The target is a thioesterase domain-containing protein from Rhodospirillales.

Target sequence: MAHPTDWTLEHVRRHIEEGLPLVPLFNLEVVEASPERGLLRLNEGAPVRRPGGSVAGPVQFALADVATYALILAVKRDPAAVTVDMAINFLRPAMTLPLLAEATTLRAGRRLFTADVRISEEASGKLVAQATTTYALSDWAGQ

Starting minibinder: SKYEITFKDGDERARYVVDPDEDNKKYNVQAAILAAFEFDDEFGDFADYDEDDPYSISIRRIS

Modelled complex:
């Protein structure tokens, strides 16, 4: 009954905001959730910076994880998918906000979903981090 | 589930194992990320990494 049959962007936003506490905590915004990409924005407003002014690495990690999840909702409609592996490389200090995280599919298998996530400063376009994420997909049918 | 968190700047600098609340499994990875945020703050020296040895974080579910 409550299962969505089509995931609109608004349904994805609601699901993510209600189900993932880090989303409101870090002021993350789902910008796009489509088969082409999951796109999230880290906005101003939450205390996400290190003492030196750069955006903290774990916050960028969270941004990449949620961007992948938004992509999975759009491609697989699998809200029970869970992260099993993620590695992020910080390529440049992230000094300005907003940041954009763009997740695109590397492999959409039956049991595993692997994505590439690129994080950039929105204003300059500079790439600040890259992540590779893997989720375990659920067996919806149980068959 | 337990997650292994590794911090590196070319060489491994720190490794932690966390076991977030299993009664709320949909938040397990997010709890691990929050723990890593606390560790990053405690190891503020990550900002001193050499640009030739980029700083990285990995998380892996291990049970």
């Amino acid at each position: 009954m409550a299962h969505p049959t089509d995931w609109t962007l608004e349904h994805v936003r609601r699901h993510i905001e209600e189900g993932l506490p880090l989303v409101p905590l870090f002021n993350l915004e789902v910008v796009e959730a489509s088969p082409e990409r999951g796109l999230l924005r880290l906005n101003e407003g939450a205390p996400v910076r290190r003492p030196g002014g750069s955006v903290a690495g774990p916050v960028q990690f969270a941004l990449a994880d949620v961007a992948t999840y938004a992509l999975i909702l759009a491609v697989k409609r699998d809200p029970a998918a869970v992260t099993v592996d993620m590695a992020i490389n910080f390529l440049r200090p992230a000094m300005t906000l907003p940041l954009l995280a763009e997740a695109t599919t590397l492999r959409a298998g039956r049991r595993l979903f692997t994505a590439d996530v690129r994080i950039s400063e929105e204003a300059s376009g500079k790439l600040v981090a890259q992540a590779t994420t893997t989720y375990a997909l659920s067996d919806w049918a149980g068959q | 589930s337990k997650y292994e968190i590794t911090f590196k700047d070319g060489d491994e600098r720190a490794r932690y194992v966390v076991d977030p609340d299993e009664d709320n499994k949909k938040y397990n990875v997010q709890a691990a990320i929050l723990a890593a945020f606390e560790f990053d703050d405690e190891f503020g020296d990550f900002a001193d990494y050499d640009e030739d040895d980029p700083y990285s974080i990995s998380i892996r579910r291990i049970s």

All structures and binding outcomes here are computer predictions, not measurements.

The first round changes the binder's alanine 36 to tryptophan, tyrosine 55 to phenylalanine and arginine 60 to methionine. Helical Ala36 rests on target Pro58, while on the third strand Tyr55 pairs with target Phe90 and Arg60 grazes Val84 and Asp85. The predicted grip loosens, and the starting design remains the current lead. The variant has no reliable placement; tryptophan may be too bulky for the alanine's space, though it is not tested alone.

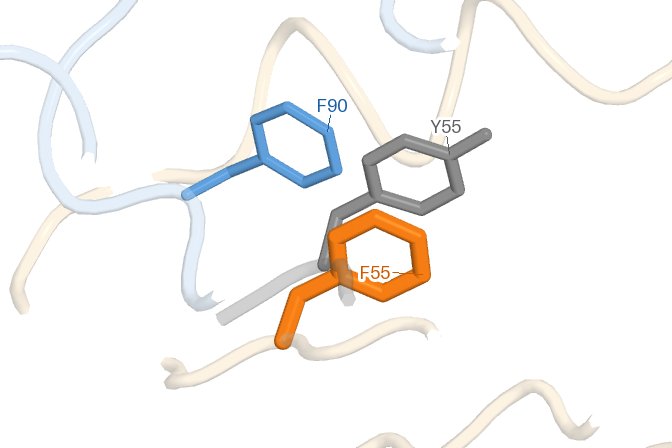
Tyrosine 55 to phenylalanine beside target Phe90, with the old side chain gray, the new one orange and the target blue. Here and below, any dashes link polar atoms that lie close in one sampled model; a bond that most other predictions lack is treated as absent in the text.

Next come tyrosine 3 to arginine, tyrosine 27 to leucine and serine 58 to threonine. The binder's first-strand Tyr3 and loop Tyr27 hydrogen-bond to the target backbone at Thr83 and Gly19, and its third-strand Ser58 lies against Ala87. The computed verdict is an impaired binder. With no trustworthy pose to inspect, the cause stays open.

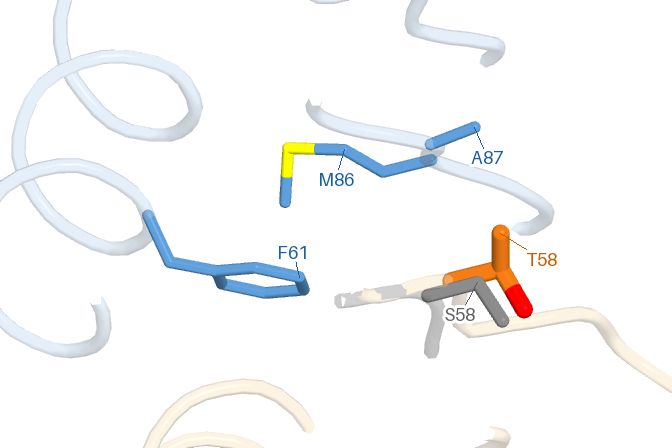
Serine 58 to threonine, with target Phe61, Met86 and Ala87.

Round three takes tyrosine 27 to asparagine and glutamine 30 to glutamate. Besides its hydrogen bond, Tyr27 leans on target Pro21, and helical Gln30 sits against Leu20 and Leu22. After these mutations, the binder is predicted to bind much as before, so neither is kept. Neither new residue holds a lasting contact, which suggests that the original ones contribute little here.

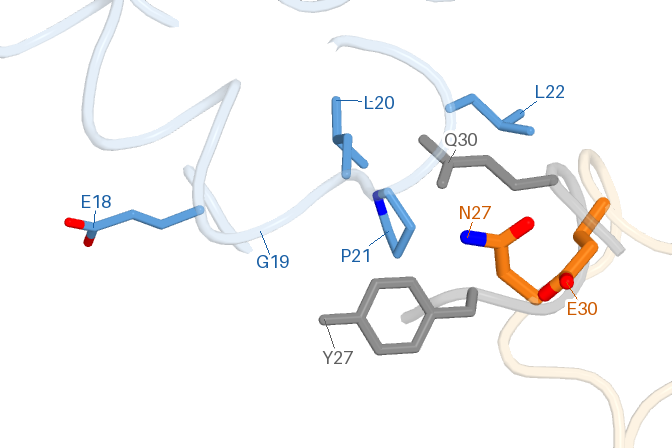
Tyrosine 27 to asparagine and glutamine 30 to glutamate, near target Gly19 to Leu22.

Round four combines tyrosine 27 to histidine, alanine 36 to glycine, isoleucine 57 to lysine and arginine 61 to glutamate. Tyr27 and Ala36 start with the contacts already described. On the binder's third strand, Ile57 nestles among target Gly57, Pro58, Phe61 and Phe90, and Arg61 pairs with Val84. The predicted effect is strongly unfavorable, and no credible complex forms. Burying lysine in a hydrophobic patch is the likeliest problem, though glycine could also weaken the helix.

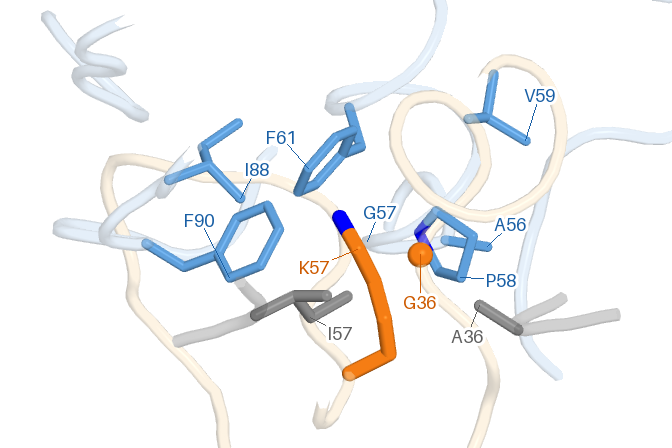
Isoleucine 57 to lysine and alanine 36 to glycine, laid onto the earlier pose near target Pro58, Phe61 and Phe90.

Round five changes tyrosine 3, the partner of target Thr83, to leucine, and proline 54, a loop residue brushing target Phe90, to methionine. Carrying both, the binder is essentially unchanged in predicted binding, and the lead stands. Leu3 loses touch with the target, while Met54 reaches Asn89 and the binder's Arg61 hydrogen-bonds to the Thr83 backbone. The tyrosine's bond seems replaceable.

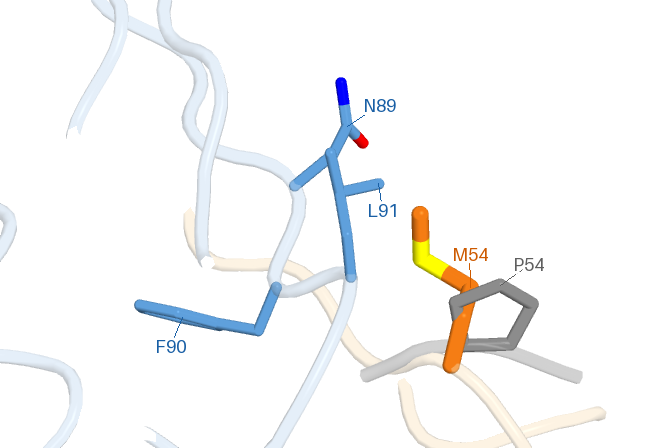
Proline 54 to methionine, beside target Asn89, Phe90 and Leu91.

Round six changes only aspartate 40 to glutamate. This helical aspartate forms a salt bridge with target Arg50 and touches Pro58. The modelled grip tightens, and the variant becomes the current lead. Glu40 stays on Pro58 but trades the salt bridge for a hydrogen bond to the backbone of target Gly57. Its extra methylene probably lets the carboxylate reach the start of a target helix, where free backbone amides welcome a negative charge.

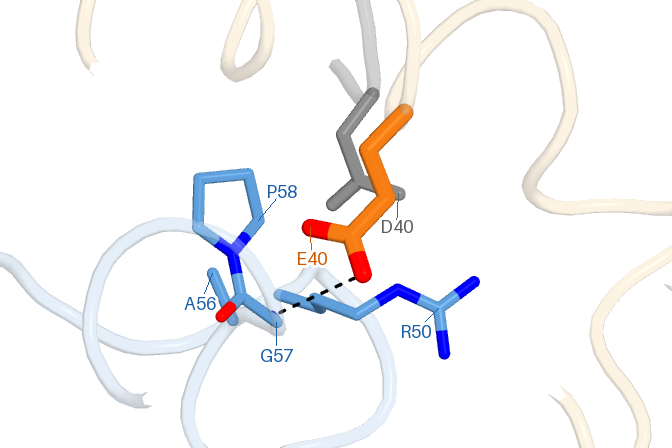
Aspartate 40 to glutamate, with target Arg50, Gly57 and Pro58.

Round seven brings isoleucine 33 to lysine, alanine 47 to leucine and proline 54 to phenylalanine. From the binder's helix, Ile33 fits against target Pro58, Phe61 and Ala62, and Ala47 touches Arg50; Pro54 skims Phe90. The prediction is a severely impaired binder with no dependable pose. I suspect the charge at position 33, whose surroundings are nonpolar, but the other mutations may contribute.

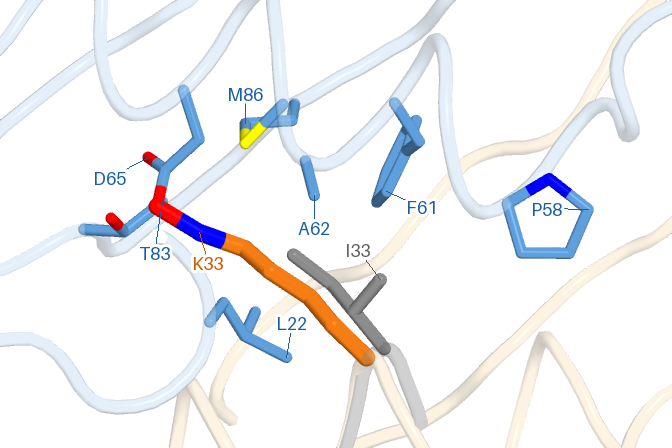
Isoleucine 33 to lysine, among target Leu22, Pro58, Phe61 and Ala62.

In round eight, tyrosine 3 goes to arginine, glutamate 40 to phenylalanine and isoleucine 59 to phenylalanine. Tyr3 now only grazes target Thr83, Glu40 bonds to Gly57, and third-strand Ile59 lies on Phe61 and Met86. The binder is then expected to bind far more loosely, and it cannot be placed with confidence. Phenylalanine cannot make the glutamate's hydrogen bond, and a ring at 59 may crowd the interface.

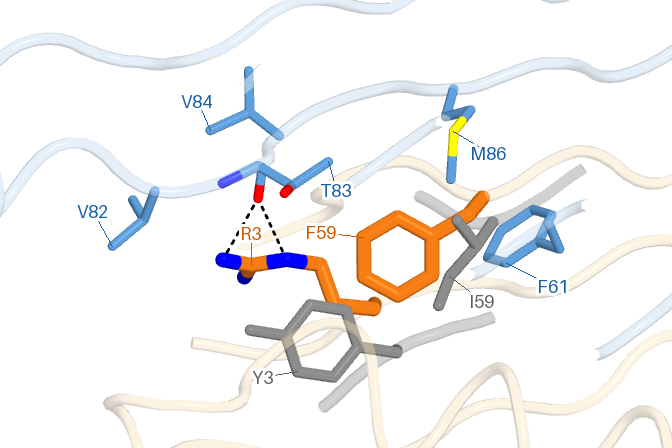
Isoleucine 59 to phenylalanine and tyrosine 3 to arginine, with target Phe61, Thr83 and Met86.

Round nine pairs tyrosine 49 to leucine with serine 56 to threonine. The binder's loop Tyr49 covers target Phe90, Arg92 and Pro93, and its third-strand Ser56 touches Asn89. There is no appreciable effect on predicted binding, so neither is adopted. Leu49 falls away from the target while Thr56 hydrogen-bonds to Asn89; the changes may offset each other, or both may be minor.

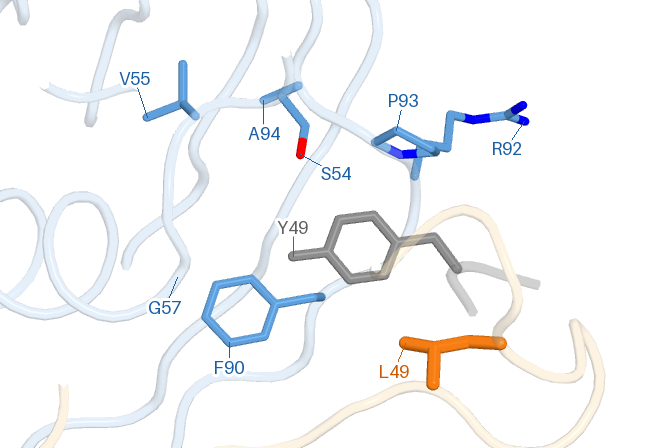
Tyrosine 49 to leucine, near target Phe90, Arg92 and Pro93.

Round ten changes lysine 26 to phenylalanine and phenylalanine 37 to leucine. The binder's loop Lys26 lies along target Leu20 and Tyr69, and its helical Phe37 against Ala56, Pro58 and Val59. With these mutations it is greatly improved in predicted binding and takes the lead. The new ring at 26 settles on target Pro21, Leu22 and Leu25, while Leu37 contacts Pro58 and the target's own Phe26. Both plausibly fit these hydrophobic surfaces better, but the credit cannot be divided.

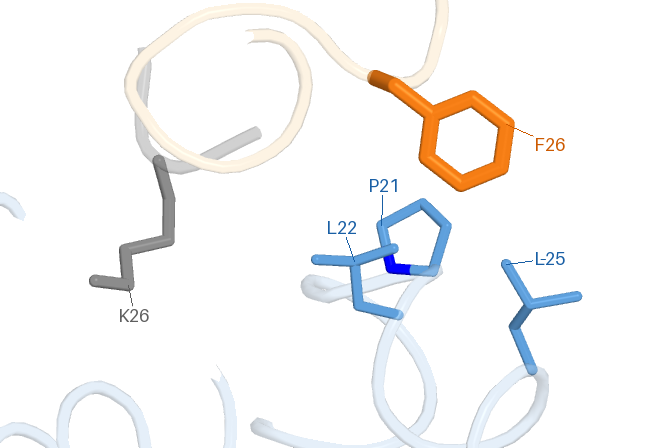
Lysine 26 to phenylalanine, with the old binder laid onto the new pose beside target Pro21, Leu22 and Leu25.

Round eleven tries lysine 25 to isoleucine along with tyrosine 49 to leucine. Both sit in binder loops, Lys25 just reaching target Pro21 and Tyr49 resting on Leu91, Arg92 and Pro93. The predicted hold weakens, and the pair is dropped. Ile25 still only brushes Pro21, and Leu49 touches Phe90, Arg92 and Pro93, so the contacts offer no clear explanation.

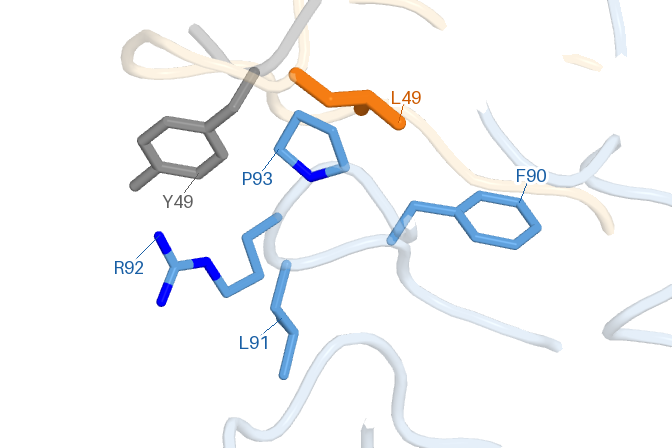
Tyrosine 49 to leucine, against target Phe90 to Pro93.

Round twelve makes asparagine 28 to proline, glutamine 30 to glutamate and glutamate 51 to proline. Helical Asn28 and loop Glu51 have no lasting target partners, while Gln30 touches target Leu20 and Leu22 and hydrogen-bonds to the latter's backbone. The computed result is a poorer binder, and the lead is unchanged. Glu30 preserves those interactions and neither proline engages the target, so the prolines may be straining the binder's own backbone.

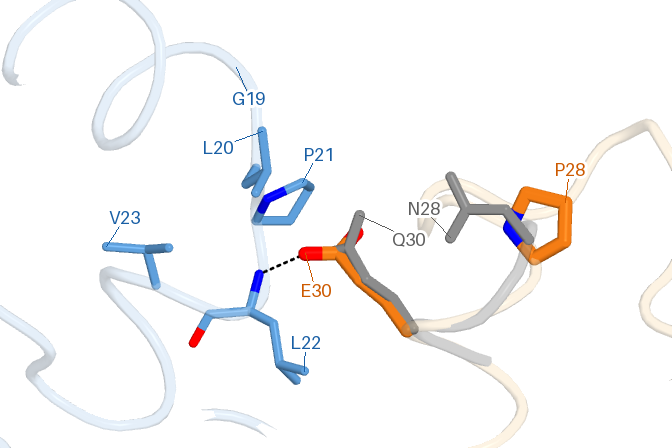
Glutamine 30 to glutamate and asparagine 28 to proline, near target Leu20, Pro21 and Leu22.

Round thirteen changes just alanine 36, which sits on target Pro58, to arginine. Afterward the binder is predicted to bind much more loosely. Arg36 still touches Pro58 but brings its positive charge close to target Arg50. The pose shifts, pulling the binder's Phe26 off Pro21 and Leu25. Repulsion and bulk probably both matter, and bulk would also fit the earlier tryptophan result.

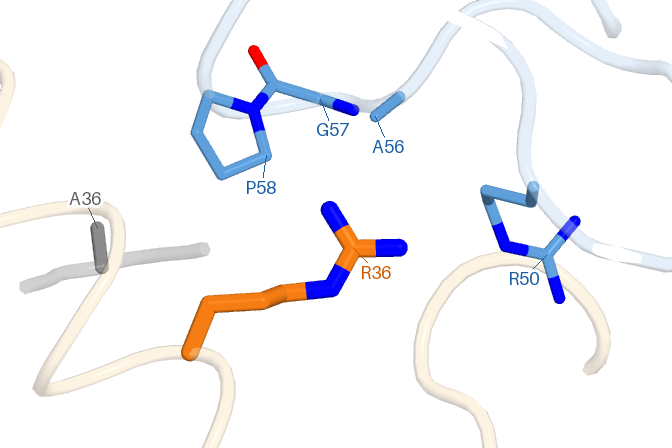
Alanine 36 to arginine, with target Arg50 and Pro58.

Round fourteen combines phenylalanine 26 to valine, isoleucine 33 to serine, tyrosine 55 to isoleucine and arginine 60 to glutamate. The binder's Phe26 and Ile33 cover the hydrophobic surface from target Pro21 to Ala62, Tyr55 lies on Phe90, and Arg60 on Asp85. The modelled effect is highly unfavorable, leaving no convincing pose. Smaller side chains presumably give up nonpolar packing, and Glu60 could repel Asp85.

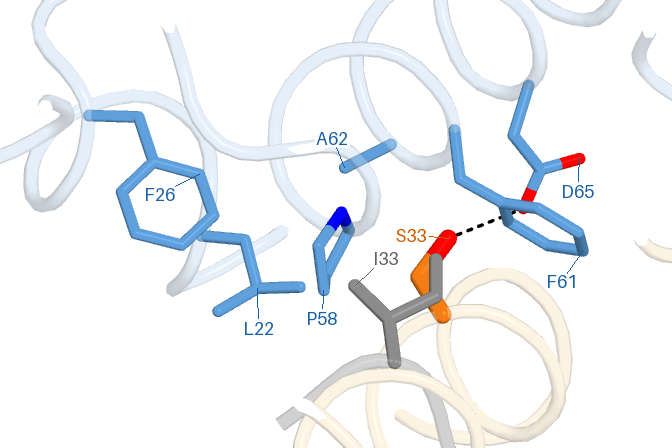
Isoleucine 33 to serine, surrounded by target Leu22, Phe26, Pro58, Phe61 and Ala62.

Round fifteen changes glycine 44, a helical residue just within reach of target Arg50, to leucine. The binder is about level with the current lead in predicted binding, and does not replace it. Leu44 lies against Arg50 while the binder's Tyr49 loses Arg92. The added packing apparently brings little net benefit.

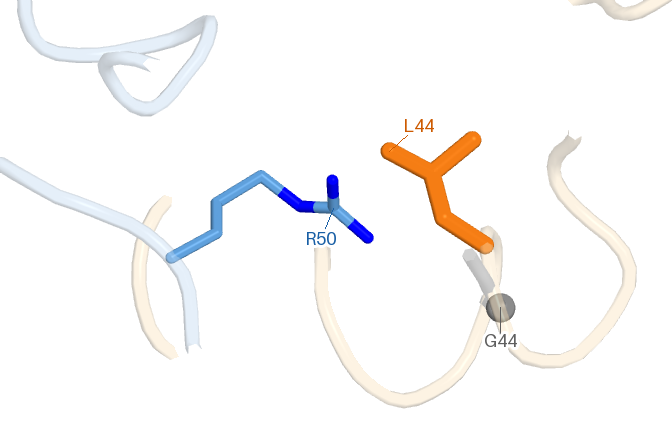
Glycine 44 to leucine, beside target Arg50.

Round sixteen joins valine 29 to isoleucine, glutamine 30 to glutamate, glycine 44 to leucine and aspartate 48 to glycine. On the helix, Val29 touches target Thr83, Gln30 holds Leu20 and Leu22, and Gly44 skims Arg50; loop Asp48 grazes Pro93. The predicted grip strengthens, giving a new lead. Ile29 extends to target Phe61, Glu30 keeps the glutamine's contacts, Leu44 meets Arg50, and Gly48 sits clear. Since Leu44 alone did little, fuller packing at 29 or a more flexible loop may be responsible.

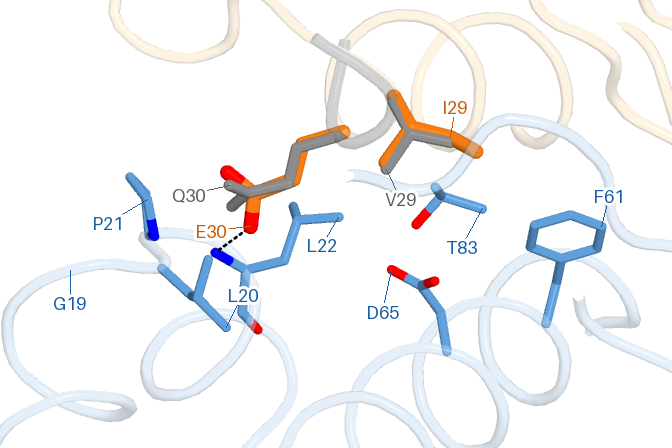
Glutamine 30 to glutamate and valine 29 to isoleucine, with target Leu20, Leu22, Phe61 and Thr83.

Round seventeen takes aspartate 9 to histidine, tyrosine 27 to threonine and tyrosine 49 to phenylalanine. In the current lead, neither the first-strand aspartate nor these loop tyrosines steadily touch the target. The computed verdict is an improved binder, and all three are carried forward. His9 makes no contact, Thr27 skims target Gly19 and Leu20, and Phe49 skims Arg50. The binder's Glu51 gains a salt bridge to Arg50 and a hydrogen bond to Ser54, so the benefit may be indirect.

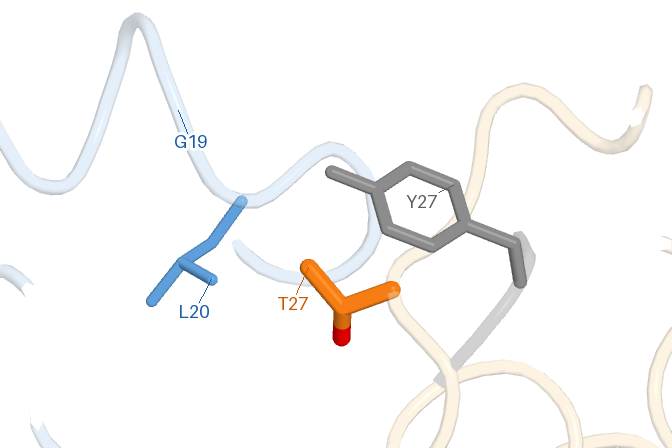
Tyrosine 27 to threonine, near target Gly19 and Leu20.

Round eighteen changes alanine 31 to glutamine and aspartate 53 to lysine. Helical Ala31 has no target partner, and loop Asp53 only brushes target Phe90. After these mutations the binder is expected to bind more tightly, and it becomes the lead. Neither new side chain engages the target. The binder's Phe26 regains Leu25, and its Glu51 leaves Arg50 and Ser54 for Pro93, but these shifts do not clearly explain the gain.

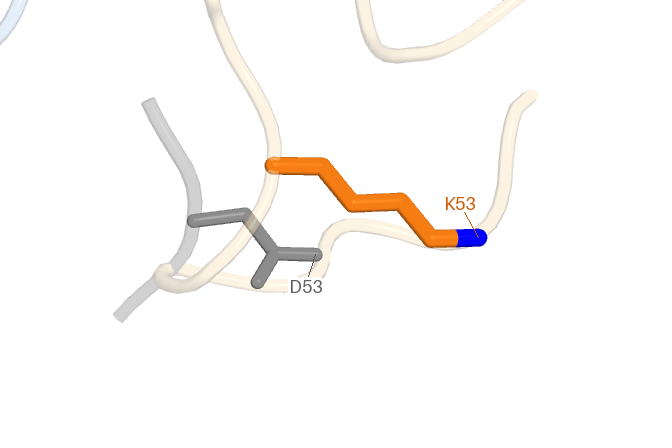
Aspartate 53 to lysine, with no target residue close enough to draw.

This variant is the best of the run, with a confidently modelled interface and far stronger predicted binding than the start.

Final minibinder: SKYEITFKHGDERARYVVDPDEDNKFTNIEQAILAALEFEDEFLDFAGFDEDKPYSISIRRIS

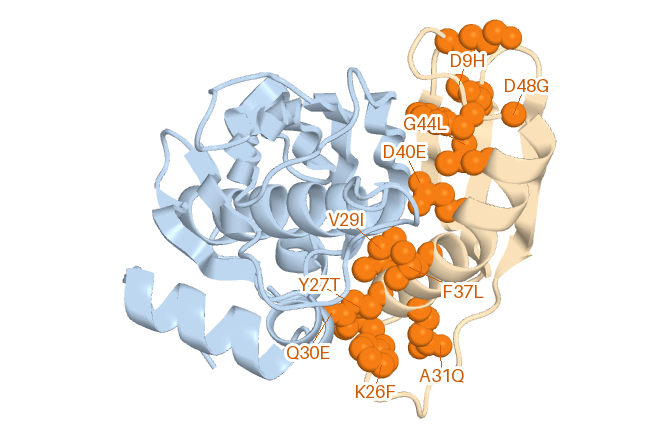
The final complex, with the target pale blue, the binder pale orange and the side chains that differ from the start as orange spheres.

The predictions favor a binder that lays a strand along the target's edge and a helix across the neighboring hydrophobic surface. Binder residues 55, 57, 59 and 61 pair through their backbones with target Phe90, Ile88, Met86 and Val84, with an aromatic at 55 and isoleucines at 57 and 59 supplying the packing. The favored hydrophobic face has phenylalanine at 26, isoleucine at 29 and 33, and leucine at 34 and 37, covering the target around Leu22, Pro58, Phe61 and Thr83. Alanine suits the space over Pro58 at position 36. Glutamate is preferred at 40, where it bonds to the backbone of target Gly57 and, in the final model, joins the binder's Asp41 in salt bridges to Arg50.

The clearest thing to avoid is a large, positive side chain at binder position 36. On evidence from combined mutations, the predictions also disfavor charged or polar residues at 33 and 57, and prolines at 28 and 51 together. Positions 3, 27 and 49 appear more forgiving.